The surface that this nanobody covers on the endoribonuclease YbeY of Betaproteobacteria is made of exposed β-strands, the loops at their edges and a neighbouring helical segment. It mixes aliphatic side chains with polar and charged ones.

The target sequence is: MINPLSVPNYSLEITLQFSSPTLQKKWAPKLPIRRVKKWVQSSLEGPAEFTLLFVGNAQSRKLNQTYRNQDHATNVLTFSLDLPSSKNPKTCADLIFCIPVINQEARAQKKDPIKHLTHLIIHGVLHAQGYDHENTKQASDGKPRNRYLKKTGY

The starting nanobody is: QVQLQESGGGLVQAGDSLRLSCTTSGSIFIFRTMGWFRQAPGEEREFGASINDFGNTKYADSVKGRFTISRDNAKNTVYLQMNSLKAEDTAVYYCAASRFLSSTSAERYDYWGQGTQVTVSS

A model of the two together, with the target as the first chain:
């Protein structure tokens, strides 16, 4: 046995989605699923299922306005929903990344855009697992629970 | 309350085409994804296809290339176009709605229709 003390690999399901065929054609080759899984796997604290959605400014602004009442595009939005499951406490979240904002940030910080996006993906995964706590009231009000979108990151 | 109503099932011959429809009512804030599942006699319910509110689609391998999911938001309707039908496609087809952008897992779907029978004779 060459490596008897392996870190456990939690089960991980990742789906990459793009809000338009144009974004998909341009960006999917830069985000091979095998590599994205490797980035995310190192940050898991348990079983997880994530959808990573990549959008432009208009879609990010619309989502940010609709769910957070903020009328501007933002780098990452997280839909972290409580699931009605007593058997399998798997983390499930949708993470929505605004490519133009991320590119602007990378340029301003003199970073490689893919490295900046990778950092944001890892940050979003940590946030979805409860690493960054925020106050939320919707579950206690009797409204649809666990539909609360949080801004992840900076 | 969310309600889903399937229609368009029936008896067809192998090789034929059939289009299923699913009409939804309720708040769009709850739904990100619509899906079609199917259950053959004596089998477990299996994923067929899904489409989210950004138009991203997913298909089970057994139907990829033959089935096409689409949606008409003005009519609150999701369609499943089924081409080149085989006897193995005989099942009750269920429409379902999920709060997530993607899932092939039935437990991620919160709302279900009553189903429509599709029977494909050899």
């Amino acid at each position: 046995m060459i490596n008897p003390l392996s870190v456990p690999n939690y089960s991980l399901e990742i789906t990459l989605q793009f809000s338009s065929p144009t974004l998909q054609k341009k960006w999917a080759p830069k985000l091979p699923i095998r590599r994205v899984k490797k980035w995310v796997q190192s940050s898991l604290e348990g079983p997880a299922e994530f959808t990573l959605l990549f959008v432009g400014n208009a879609q990010s602004r619309k989502l940010n306005q609709t769910y957070r009442n903020q009328d501007h595009a933002t780098n990452v939005l997280t839909f972290s929903l409580d699931l009605p499951s007593s058997k399998n406490p798997k983390t499930c979240a949708d993470l929505i990344f605004c490519i133009p904002v991320i590119n602007q940030e990378a340029r301003a910080q003199k970073k490689d855009p893919i490295k900046h996006l990778t950092h944001l993906i890892i940050h979003g995964v940590l946030h979805a697992q409860g690493y960054d706590h925020e106050n939320t009231k919707q579950a206690s009000d009797g409204k649809p629970r666990n539909r609360y979108l949080k801004k992840t990151g900076y | 309350q969310v309600q889903l109503q399937e229609s368009g099932g029936g008896l067809v011959q192998a090789g034929d085409s059939l289009r299923l429809s699913c009409t939804t009512s309720g708040s769009i804030f709850i739904f990100r994804t619509m899906g079609w599942f199917r259950q053959a006699p004596g089998e477990e319910r299996e994923f067929g296809a899904s489409i989210n509110d950004f138009g991203n689609t997913k298909y089970a391998d057994s139907v990829k290339g033959r089935f096409t999911i689409s949606r008409d938001n003005a009519k609150n309707t999701v369609y499943l176009q089924m081409n080149s039908l085989k006897a193995e496609d005989t099942a009750v087809y269920y429409c379902a709605a999920s709060r997530f952008l993607s899932s092939t897992s039935a437990e991620r779907y919160d709302y279900w229709g009553q189903g429509t029978q599709v029977t494909v004779s050899s």

Residues are numbered sequentially along each chain, not by an antibody scheme. All structures and effects described here come from computation, and none from experiment. At the outset, the binder's CDR2 lies against target residues T15, Q17, F18, S19, L53 and Q59, while CDR3 covers T51, L53, L81, C92 and D94. Each step modifies the working design, meaning the best one so far, and is compared with it. Substitutions always refer to the binder.

The first step, F54D in CDR2, sharply decreases predicted affinity. The phenylalanine rests against target S19, L53 and Q59, whereas the aspartate variant cannot be placed reliably on the target. A short, charged side chain probably fails to cover the leucine and is costly to remove from water. The starting sequence remains the working design.

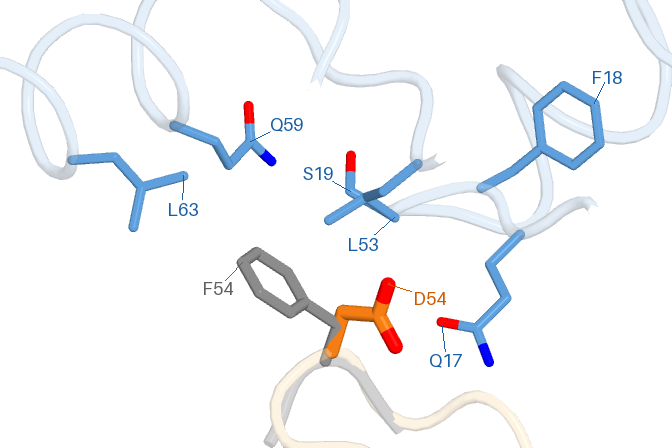
F54D is overlaid on the earlier pose near target S19, L53 and Q59, with the old side chain in gray, the new one in orange and target residues in blue. Here and below, any dashes link polar atoms that lie close in one sampled model; the description keeps to bonds found in a majority of the models.

With L101E in CDR3, predicted affinity also decreases greatly. The leucine lies across target T51, L53 and D94, and its backbone forms a hydrogen bond with D94. No dependable pose emerges for the variant, plausibly because glutamate removes nonpolar packing and brings a negative charge up to the target's aspartate. Leucine is retained.

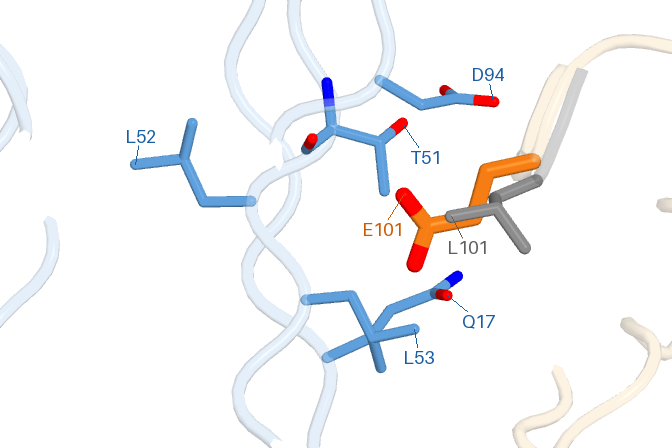
L101E is overlaid on the earlier pose beside target T51, L53 and D94.

Combining F54L+N56D+R99K produces a large decrease in predicted affinity. Besides the contacts of binder F54, this step disturbs N56, which sits against target Q17 and hydrogen-bonds to the F18 backbone, and binder R99, which leans on target L81. The variant's placement is uncertain and the loss cannot be assigned to one substitution. All three are discarded.

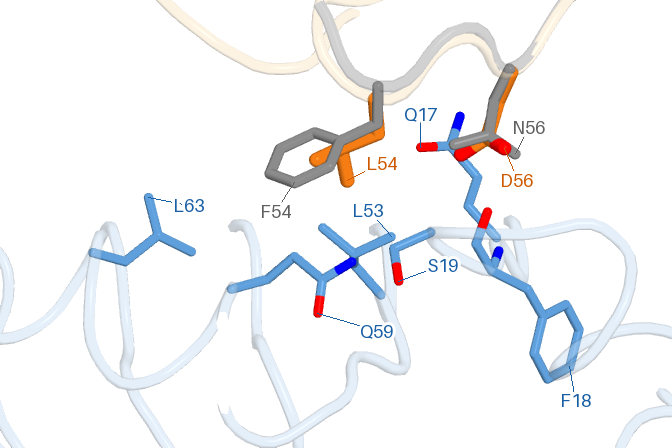
F54L and N56D are superimposed on the earlier pose near target Q17, F18, L53 and Q59.

The next step, K58E+S105R+D110E, increases predicted affinity. Binder S105 in CDR3 has no stable partner, but arginine reaches target E49 and forms a salt bridge, despite the nearby positive charge of target K90. Binder position 58 gives up its hydrogen bond to target T15, and position 110 makes no lasting contact before or after. The pose shifts, and binder R108 leaves target C92. The salt bridge is the most visible explanation, although this step alone cannot separate the substitutions. All three enter the working design.

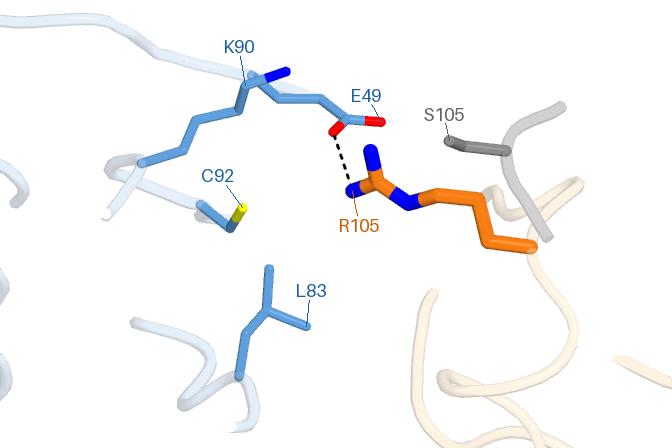
S105R is shown with target E49, L83, K90 and C92.

Under N56D+F100L+R105D, predicted affinity decreases. Neither aspartate holds a contact, so the links from binder position 56 to target Q17 and F18 disappear along with the salt bridge to E49. In a shifted pose, binder L100 meets target Q17, whereas F100 lay on L81 and L83. Any of these changes could contribute, and none is kept.

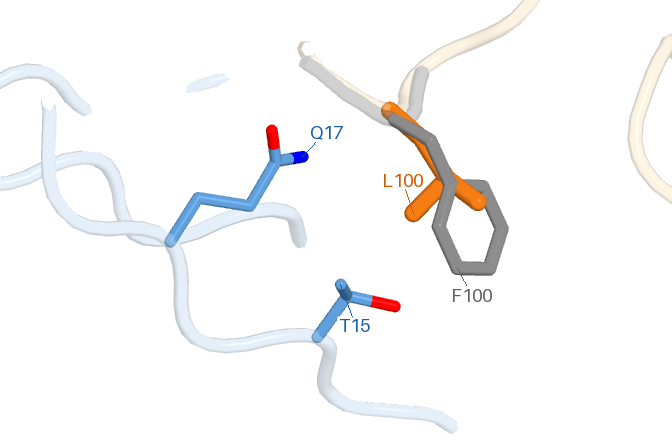
F100L is shown near target T15 and Q17, with the old binder laid onto the new pose.

N56M, made alone, decreases predicted affinity and is dropped. Asparagine contacts target Q17 and the backbone of F18, while the methionine variant has no well-defined position on the target. The longer, nonpolar side chain presumably fits poorly where a compact amide makes a hydrogen bond.

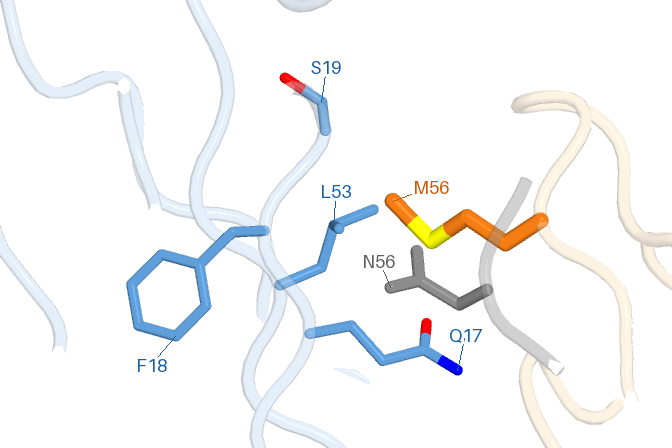
N56M is shown with target Q17, F18, S19 and L53.

For I30W+F54S+N56Q, the result is a steep decrease in predicted affinity. In the working design, I30 in CDR1 only grazes target Y67, F54 lies against target L53, Q59 and L63, and N56 engages target Q17 and F18. The variant yields no trustworthy pose. Loss of the aromatic ring would be consistent with F54D, but the bulky tryptophan and the longer amide may also matter. The working design is unchanged.

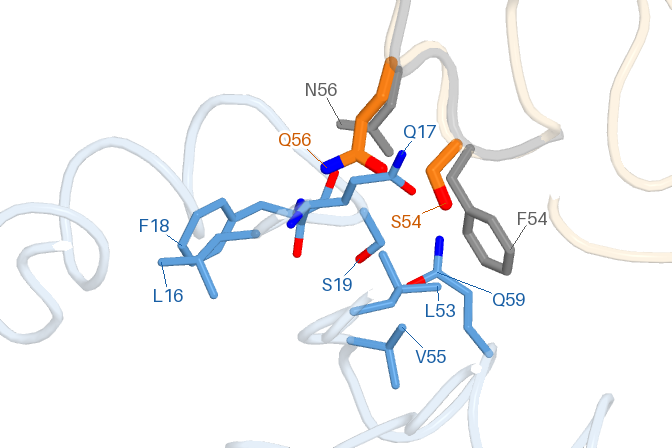
F54S and N56Q are overlaid on the earlier pose among target Q17, F18, L53, V55 and Q59.

The single substitution I30S increases predicted affinity. Where isoleucine hardly reaches target Y67, serine forms a hydrogen bond with it. The pose also adjusts, bringing binder R99 against target L81. A small polar group seems to make better use of the tyrosine than a loosely placed hydrocarbon does, and S30 is carried forward.

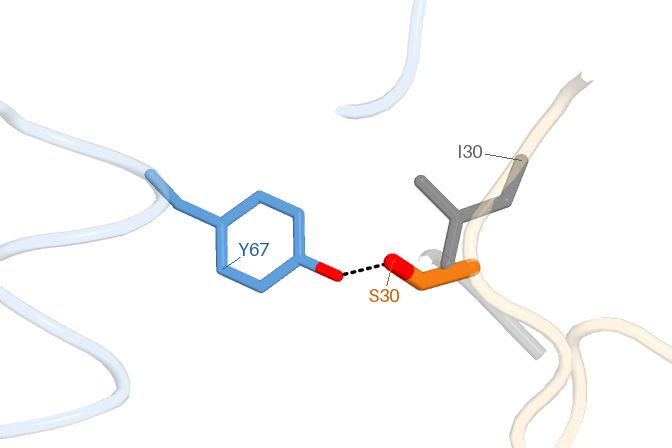
I30S is shown beside target Y67.

R105S, a return to the starting residue, decreases predicted affinity. The salt bridge to target E49 is lost, serine finds no replacement and the pose moves. Because this step isolates position 105, it supports a contribution from arginine to the earlier gain of K58E+S105R+D110E. R105 stays.

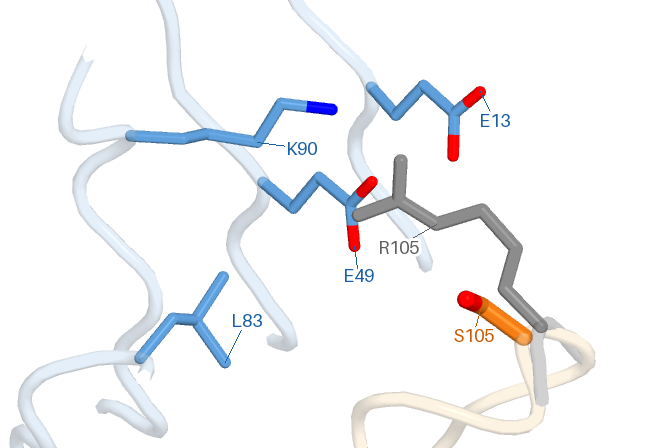
R105S is shown with target E13, E49, L83 and K90.

When S30G+R32L+L101D is applied, predicted affinity decreases strongly. Beforehand, binder S30 hydrogen-bonds to target Y67, which binder R32 only brushes. Binder L101 nestles among target T51, L53, D94 and I96, with backbone hydrogen bonds to Q17 and D94. The variant cannot be positioned with confidence and is set aside. As with L101E, an acid beside target D94 is a likely cause, though it is not isolated here.

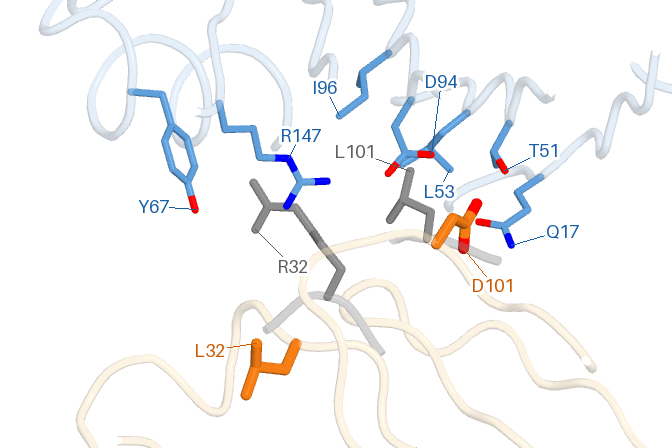
L101D and R32L are superimposed on the earlier pose with target T51, L53, Y67, D94 and I96.

Y109M in CDR3 leads to a decrease in predicted affinity. Neither residue touches the target consistently, so the contacts do not explain the result. Tyrosine, which may help support the loop's shape, is retained.

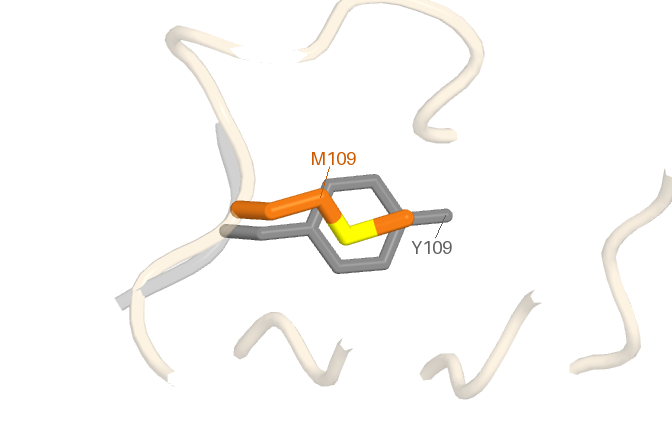
Y109M is shown with no target residue close enough to be drawn.

After N56T, predicted affinity decreases by a wide margin. Threonine still lies against target Q17, but the pose shifts, with binder R99 meeting target N146 and binder R105 gaining a salt bridge to target E13. These added contacts do not account for the loss, nor does the hydrogen bond to target F18, which the working design lacks at this stage. The β-branched side chain may distort CDR2. Asparagine is kept.

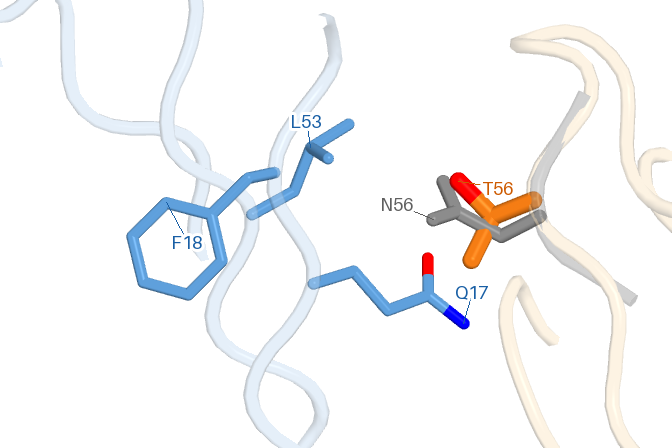
N56T is shown with target Q17, F18 and L53.

S30D brings an increase in predicted affinity. Aspartate preserves the hydrogen bond to target Y67 and additionally packs against that residue. Its somewhat larger side chain, a good hydrogen-bond acceptor, probably engages the tyrosine more fully than serine can. D30 joins the working design.

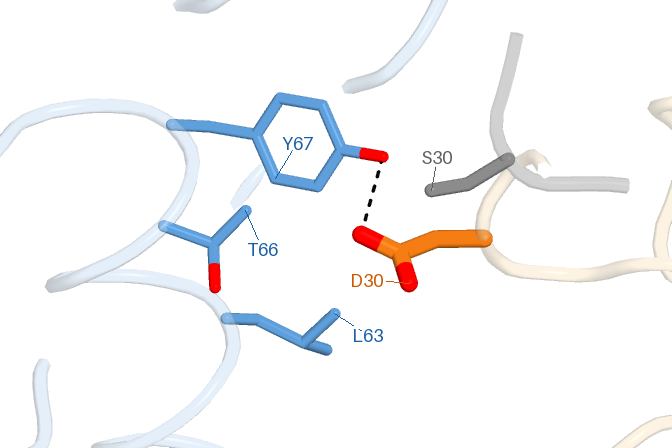
S30D is shown near target L63, T66 and Y67.

With R32Y in CDR1, predicted affinity increases. Neither arginine nor tyrosine has a steady target contact at this point. However, the neighbouring binder residue F31 gains packing against target K62 and T66, while binder S102 loses contact with target T15. The benefit therefore appears indirect, perhaps through the way CDR1 presents F31 to the helix. Y32 is adopted.

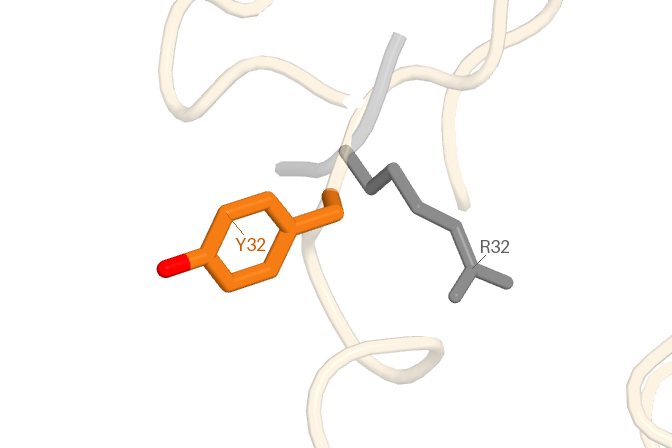
R32Y is shown without target residues, as none is near enough to be drawn.

F54L, on its own, causes a large decrease in predicted affinity. The phenylalanine now spans target S19, L53, V55, Q59 and L63, and the leucine variant has no reliable pose. Since leucine is also nonpolar, hydrophobicity alone seems insufficient, and the site probably needs the breadth and flatness of the ring. F54 is retained.

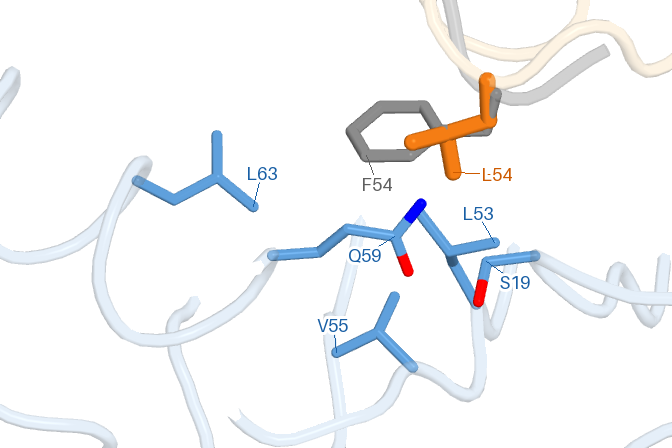
F54L is overlaid on the earlier pose among target S19, L53, V55, Q59 and L63.

The best design overall is thus the one obtained with R32Y. It carries I30D+R32Y+K58E+S105R+D110E relative to the start, with far higher predicted affinity and a confidently modelled interface.

Its sequence is: QVQLQESGGGLVQAGDSLRLSCTTSGSIFDFYTMGWFRQAPGEEREFGASINDFGNTEYADSVKGRFTISRDNAKNTVYLQMNSLKAEDTAVYYCAASRFLSSTRAERYEYWGQGTQVTVSS

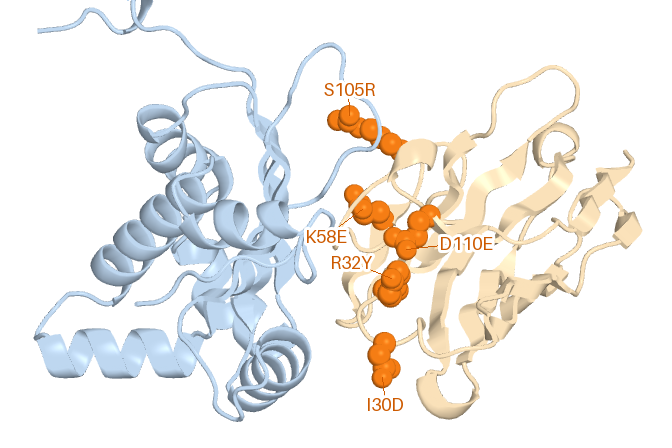
The final complex is shown with the target in pale blue, the binder in pale orange and the side chains that differ from the start as orange spheres.

The predictions favor a binder built around two nonpolar anchors. One is an aromatic ring at position 54, over target L53, V55, Q59 and L63. The other is leucine at 101, over target T51, L53 and I96, with its backbone bonded to Q17 and D94. Beside them, asparagine at 56 is preferred to every replacement tried and meets target Q17 and the F18 backbone. Binder N52 also hydrogen-bonds to target Q17, and binder F100 covers target L81, L83 and C92, although neither is varied alone.

At the margins, the predictions favor arginine at 105, which pairs with target E13 and E49 in the final model, where binder R108 also reaches E49. In CDR1 they favor a small polar or acidic residue at 30 and tyrosine at 32, although it is binder F31 that finally carries the contact with target K62, L63, T66 and Y67. They argue against an acid at either anchor, a smaller aliphatic residue at 54, and the replacement of Y109 by methionine, even though that tyrosine has no steady contact with the target.